A proline with an arginine right beside it marks the helical face of the target in this run, an HTH marR-type domain-containing protein from Sphingomonadaceae. The binder was a helical miniprotein of 76 residues. All structures and outcomes here came from computation, and no affinity was measured.

Target: MLLVTADDRAGRGNPDERPPTFMFDEEAQQGALSHEAEPDHLARGLHIARWCLKARGLRDDMFGPGLFSDPAWDILLDLYIAEAKDEHVQITSLAIAARVPHSTAIRWAGNMTRSGLLERQKDPRDARRIHISLSPRARVLLQEYLEKLSRDGQAPIPILARQSP

Starting binder: MSRAERLLKEYLELLLEYADSPKDFRKIMRVAVMFYRRQKKKLEPEIVSDFEKVVKGYRKGDPAVVEQIRRLIRKI

Backbone model:
Amino acid sequence: MLLVTADDRAGRGNPDERPPTFMFDEEAQQGALSHEAEPDHLARGLHIARWCLKARGLRDDMFGPGLFSDPAWDILLDLYIAEAKDEHVQITSLAIAARVPHSTAIRWAGNMTRSGLLERQKDPRDARRIHISLSPRARVLLQEYLEKLSRDGQAPIPILARQSP
Amino acid sequence: MSRAERLLKEYLELLLEYADSPKDFRKIMRVAVMFYRRQKKKLEPEIVSDFEKVVKGYRKGDPAVVEQIRRLIRKI
């Protein structure tokens, strides 16, 4: 669940090497100055996340409820999408996203919080309401996951993989 | 301290944790900047100014960027 494994932390092989930030350098700046550079990676990641949830929902509709169960993944994707829309998510809403009973969704949210993937915060206006969000670690992992799919993904639907603004 | 400031602090702490891993530091910085852009209006002006200096220093390869992150964490 951590962002970096021991192998990744051991790093390259050049112990004096700092992030050579100049590798971000000219290309990153030029991309930021181009007409759609800023939102392009986010839009592709969001498209993939929504597609994943759509595909999983269709699977459950066609094969019947209760045959498949992966609430953690559905919760992560739902929170990723909600954050992009600047929406707060109450913990009680996760049952709909994960397609499980409320008590099950609450148990998964608790487990995922203890694992460092989610963060909980009481609603300042009503302490009985708990908001739930991705931790920074989970957000970094999800962003990397979605970018890998976008970069290497011949998505199963190639027309969608050719997305552009 | 607002929720946005607490989460930014957590990103900064995560950056420090991986300061000796250039590949992971870069990944975390990208996501921190994406978070910052969405939440900028909820951050105190001094924190905004300091974080933008961190990002600029990082992009220029300024070796002081890690210490700049530590200083910013202490302000939040």

Each round altered the working design, meaning the best binder so far, and was judged against it.

The first round tested Arg6→His/Gly61→Ala, and the binder was predicted to bind about as strongly as the working design. In the binder's first helix, Arg6 had hydrogen-bonded to target Gln121, which the shorter histidine only grazed. Ala61, in a loop, brushed target Met23 and Gln29. The hydrogen bond looked dispensable, though a new contact between binder Arg3 and target His131 may have compensated. Neither change was kept.

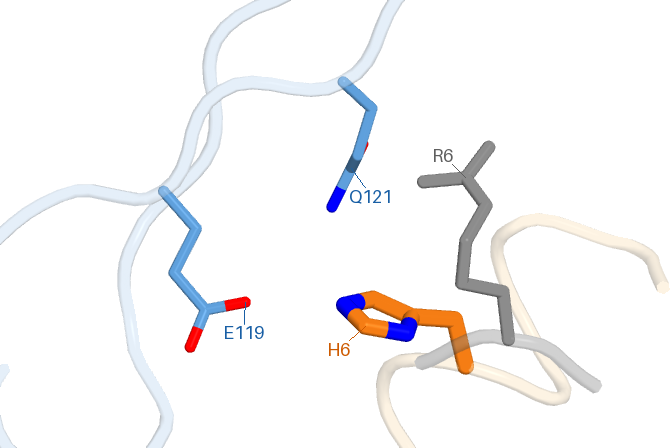
Arg6→His near target Glu119 and Gln121, with the old side chain in gray, the new one in orange and target residues in blue. Each close-up shows one of several predicted models, with close polar atoms joined by dashes; the text counts only contacts that most of the models share.

Arg3→Pro/Lys27→Arg came out as a predicted setback. Arg3 had hydrogen-bonded to target His88 and Gln121, whereas proline, with no side-chain donor, made no lasting contact. In the second helix, Arg27 kept the salt bridge to target Glu144 but lost lysine's packing against it. Either loss could have mattered.

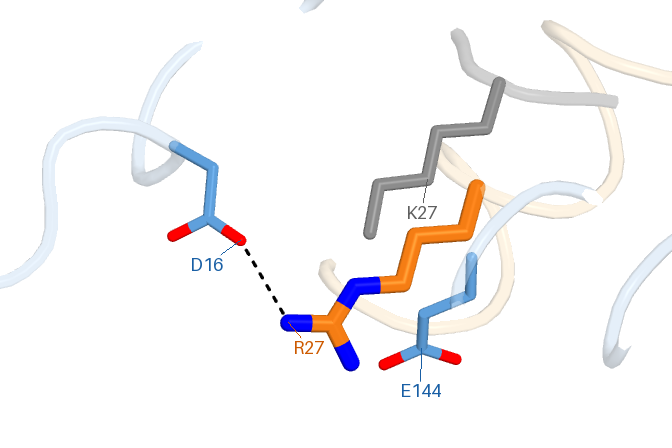
Lys27→Arg with target Asp16 and Glu144.

With Ile28→Leu, predicted affinity fell sharply. Ile28, in the second helix, had rested against target Leu3 and Val140, and the variant could not be placed reliably on the target. Leucine is just as large and greasy but branches farther from the backbone, so shape probably mattered here.

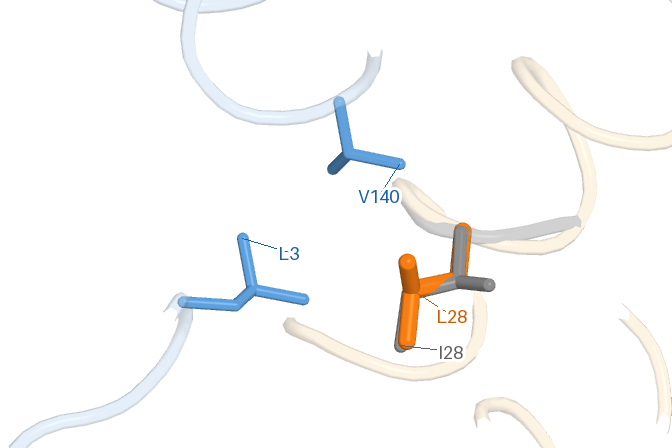
Ile28→Leu laid onto the earlier pose, with target Leu3 and Val140.

The Arg38→Leu variant was modelled as binding more tightly and became the working design. Arg38, farther along the second helix, had touched target Ala84 and hydrogen-bonded to its backbone. In the shifted pose, leucine packed against target Leu42, a contact that binder Met34 gave up. A nonpolar side chain plausibly suited this patch better than a charge that is costly to strip of water.

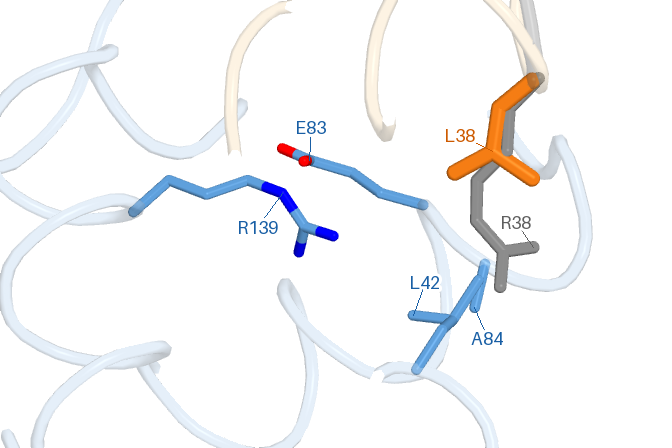
Arg38→Leu, with the old binder laid onto the new pose, among target Leu42, Glu83, Ala84 and Arg139.

Met1→Ile/Tyr58→Phe seemed to hurt predicted binding badly. Met1 had made no lasting contact, while Tyr58, in the third helix, had lain against target Ala28. Phenylalanine keeps the ring and drops only the hydroxyl, yet no dependable pose emerged. The old contacts did not explain this.

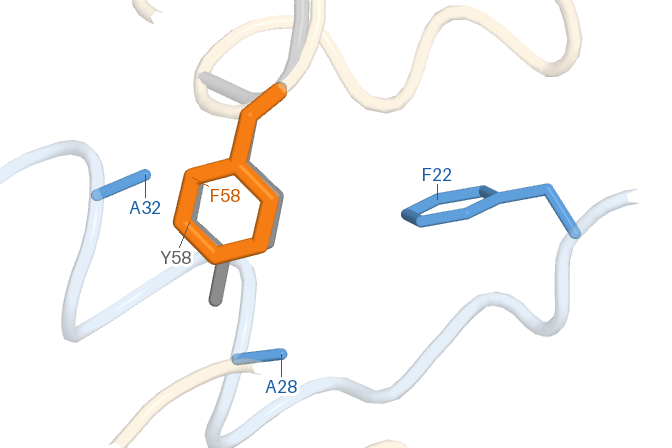
Tyr58→Phe laid onto the earlier pose, with target Phe22, Ala28 and Ala32.

Next came Glu17→Asp/Gly61→Val, predicted to bind far more weakly. Glu17, in the first helix, had formed a salt bridge with target Arg137, and Gly61 had grazed target Phe24. The variant's placement was uncertain. Aspartate may have been too short for the bridge, or branched valine may have strained a loop that had tolerated alanine.

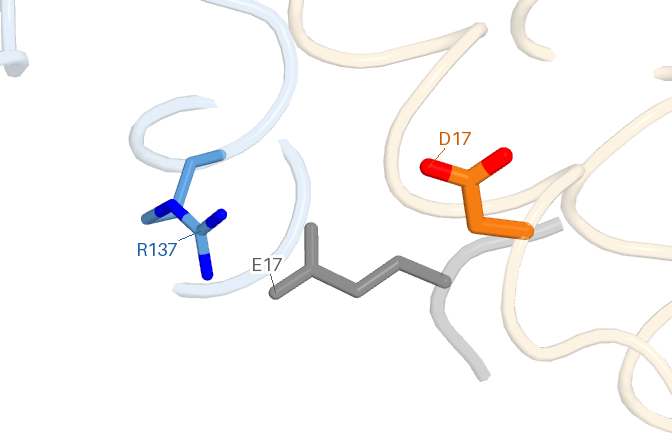
Glu17→Asp laid onto the earlier pose, with target Arg137.

Tyr18→Leu/Arg26→Gly amounted to a large predicted setback. Tyr18 had hydrogen-bonded to target Arg137, and Arg26, in the second helix, had packed and paired with target Glu27. Neither replacement side chain can make such polar contacts, and glycine also tends to loosen a helix. With no trustworthy pose, the causes could not be separated.

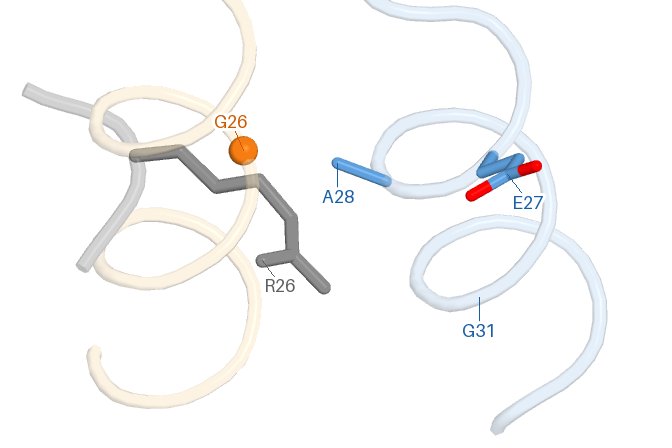
Arg26→Gly with target Glu27, Ala28 and Gly31.

For Asp24→Ser/Lys42→His, computed affinity rose, and both changes were carried forward. Late in the second helix, Lys42 had formed a salt bridge with target Asp86, and histidine hydrogen-bonded to the same loop residue instead. Neither Asp24 nor Ser24 held a steady contact, although the aspartate had sat near target Asp8 in the starting model. Reduced repulsion or a better fit at Asp86 could have helped.

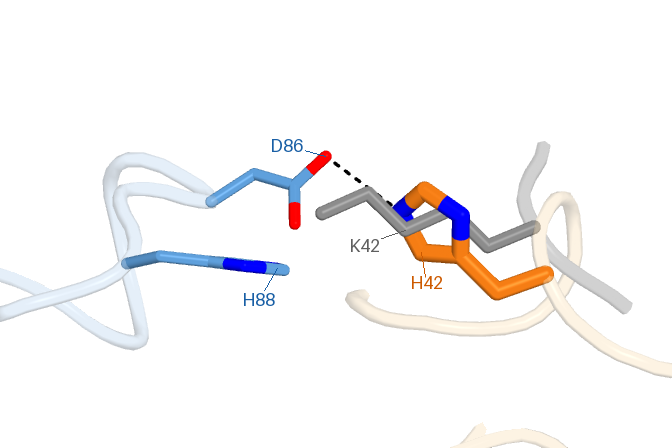
Lys42→His with target Asp86 and His88.

The Phe35→Ile variant was expected to bind much less tightly. Phe35, in the second helix, had only skimmed target Glu83, yet its replacement left the complex without a reliable pose. So light a contact hardly explained the loss. Perhaps the ring supported the binder's own fold.

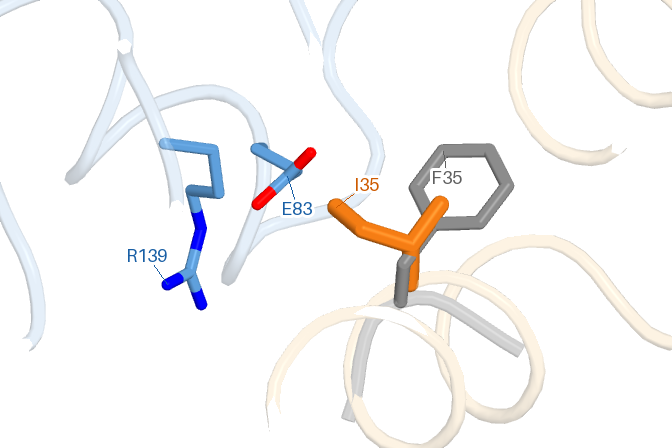
Phe35→Ile laid onto the earlier pose, with target Glu83 and Arg139.

Ser21→Asn appeared to do little to predicted binding. Serine, in the loop between the first two helices, had no steady partner, and asparagine merely brushed target Thr21. The shifted pose added a salt bridge from binder Arg37 to target Glu38 without evident benefit, so serine stayed.

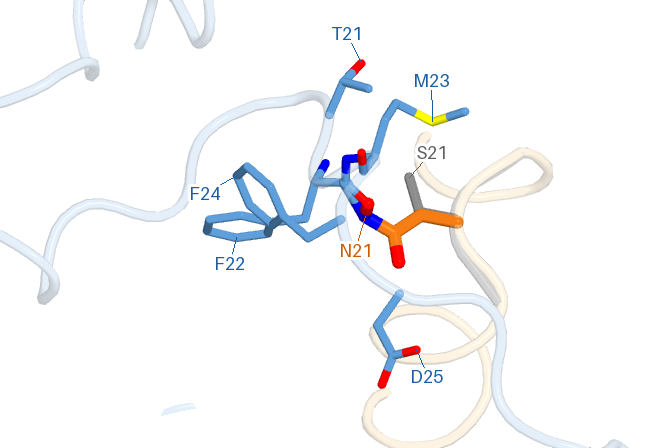
Ser21→Asn, with the old binder laid onto the new pose, beside target Thr21, Phe22, Met23, Phe24 and Asp25.

Leu8→Ile/Glu10→Lys was tried next and was predicted to bind more strongly, making it the working design. Glu10, in the first helix, had packed on target Pro136 while holding its negative charge close to target Glu119. Lysine kept the proline contact, lay along Glu119 and formed a salt bridge with it. Binder Phe35 also settled against target Glu83. Turning repulsion into attraction was the likeliest explanation, though Ile8, which like Leu8 had no steady target contact, was not tested alone.

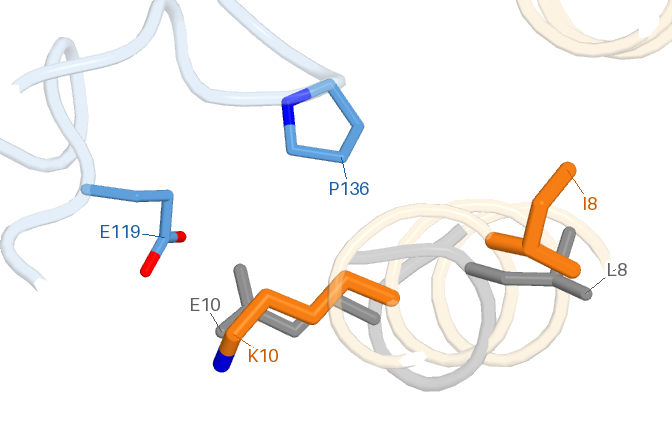
Glu10→Lys and Leu8→Ile, with target Glu119 and Pro136.

The predicted result of Leu14→Val/Lys60→Glu was a major setback. Leu14, a helical turn past Lys10, had packed on target Pro136, while Lys60, in the third helix, had only grazed target Gln29. No convincing pose remained. Valine may have fallen short of the proline, or the added negative charge may have clashed with the target's many acidic residues.

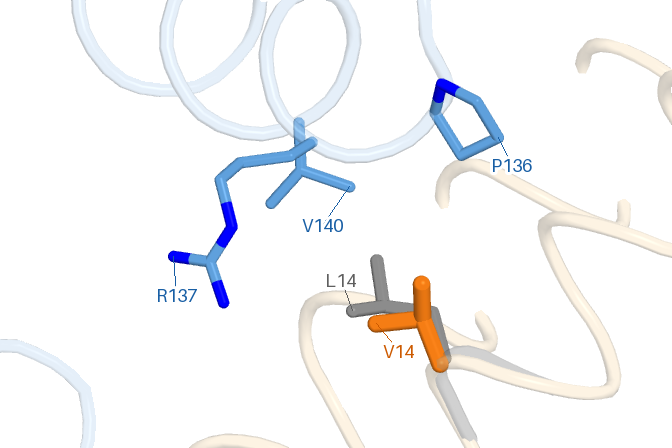
Leu14→Val laid onto the earlier pose, with target Pro136, Arg137 and Val140.

With Lys23→Glu/His42→Ala, modelled affinity dropped steeply. Lys23, early in the second helix, had lightly touched target Asp8 and Asp25, which a glutamate would tend to repel, and that contact vanished. Alanine lost histidine's hydrogen bond and packing with target Asp86, and binder Lys41 lost its salt bridge there too. Binder Arg3 picked up a bridge to Asp86, apparently without making up the difference.

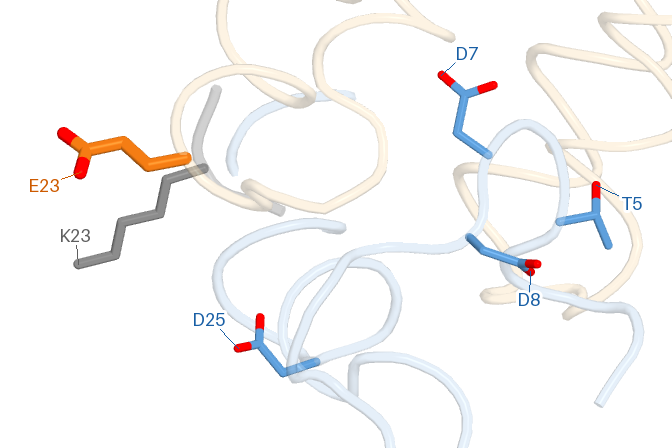
Lys23→Glu with target Thr5, Asp7, Asp8 and Asp25.

The Val31→Asn/Lys53→Arg variant bound more tightly in the prediction and took over as the working design. Val31, midway along the second helix, had packed against target Arg139, Val140 and Gln143. Asparagine preserved that packing and added a hydrogen bond to Arg139, against which binder Met34 now packed in place of binder Tyr11. A small amide seemed well suited to this partly polar surface. Position 53, in the third helix, had no lasting contact either way, though an indirect effect remained possible.

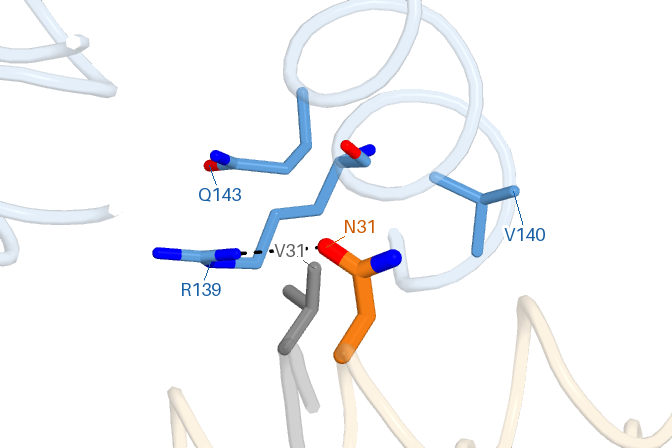
Val31→Asn with target Arg139, Val140 and Gln143.

Leu7→Gln/Tyr18→Thr seemed to do serious harm to predicted binding. In the first helix, Leu7 had packed on target Glu119, whereas glutamine hydrogen-bonded to the backbone of target Leu134. Threonine lost tyrosine's hydrogen bond to target Arg137, and binder Arg3 lost its bond to target His88. Both replacements of Tyr18 had now fared badly, suggesting its long reach and hydroxyl mattered, but each came with another change.

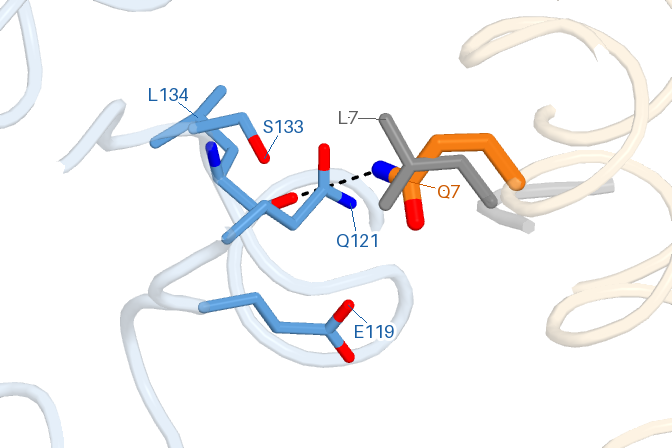
Leu7→Gln with target Glu119, Gln121, Ser133 and Leu134.

Another round tested Leu38→Ser/Arg59→Lys, which was computed to bind much more weakly. Leu38 had by then nestled against target Leu42, Glu83 and Ala84, while serine scarcely reached Glu83. Position 59, in the third helix, held no steady contact before or after. Lost nonpolar bulk was the probable cause, consistent with leucine's earlier advantage over arginine.

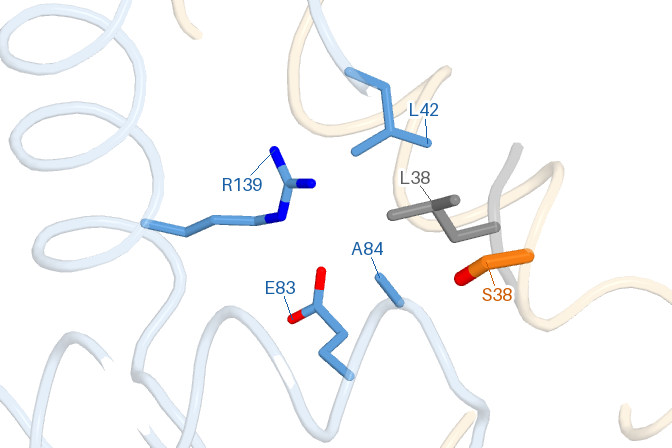
Leu38→Ser with target Leu42, Glu83, Ala84 and Arg139.

Arg3→Tyr/Glu44→Asp registered as a severe predicted setback. Arg3 had hydrogen-bonded to target His88 and Ser133 and packed on target His88 and Gln121. Tyrosine lay against His88 and Ser133 without those bonds, and binder Leu7 moved from target Glu119 to Pro136. Loop position 44 had no lasting contact in either form. Together with the proline result, this suggested that arginine's hydrogen bonds were valuable.

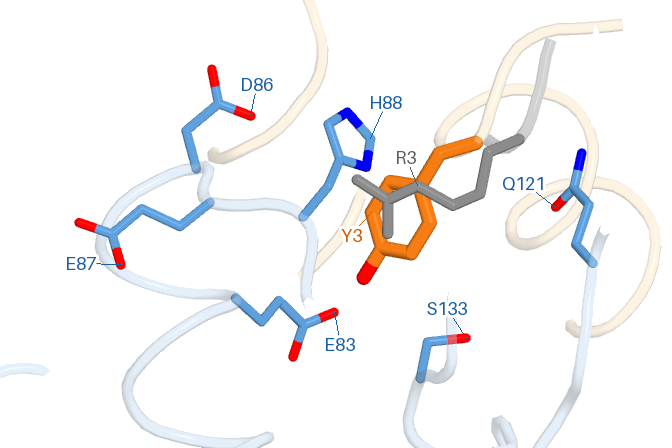
Arg3→Tyr with target Glu83, Asp86, Glu87, His88, Gln121 and Ser133.

The best design overall came from the Val31→Asn/Lys53→Arg round and carried Leu8→Ile/Glu10→Lys/Asp24→Ser/Val31→Asn/Arg38→Leu/Lys42→His/Lys53→Arg. It was predicted to bind far better than the starting binder, with a confidently modelled interface.

Final binder: MSRAERLIKKYLELLLEYADSPKSFRKIMRNAVMFYRLQKKHLEPEIVSDFERVVKGYRKGDPAVVEQIRRLIRKI

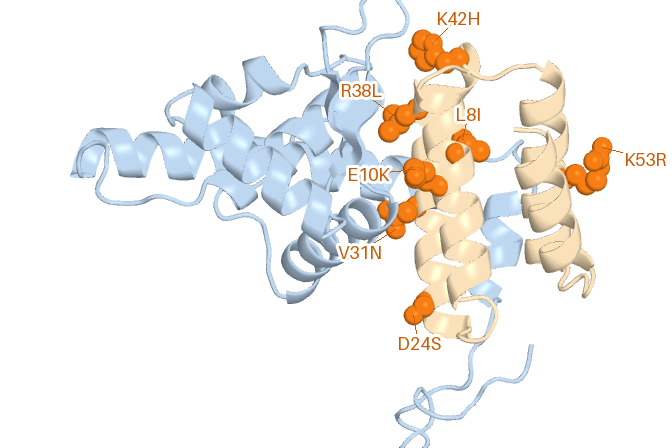
The final complex, with the target in pale blue, the binder in pale orange and side chains that differ from the start as orange spheres.

The predictions favored an interface carried by the binder's first two helices. On the first, that meant arginine at 3 for target His88 and Ser133, lysine at 10 for target Glu119, leucines at 7 and 14 against target Glu119 and Pro136, and Glu17 and Tyr18 reaching target Arg137. On the second, it meant a small hydrogen-bonding residue at 31 for target Arg139, leucine at 38 against target Leu42 and Ala84, and a donor such as histidine at 42 for target Asp86. Binder Lys27, Arg30 and Lys41 supplied positive charge to acidic target residues.

Most of these preferences rested on paired changes, and the cleanest evidence was for Leu38, Ile28 and Phe35. The models argued against placing acids near the target's acids, shortening side chains that reached a partner, and assuming that a swap as mild as Ile28→Leu was safe.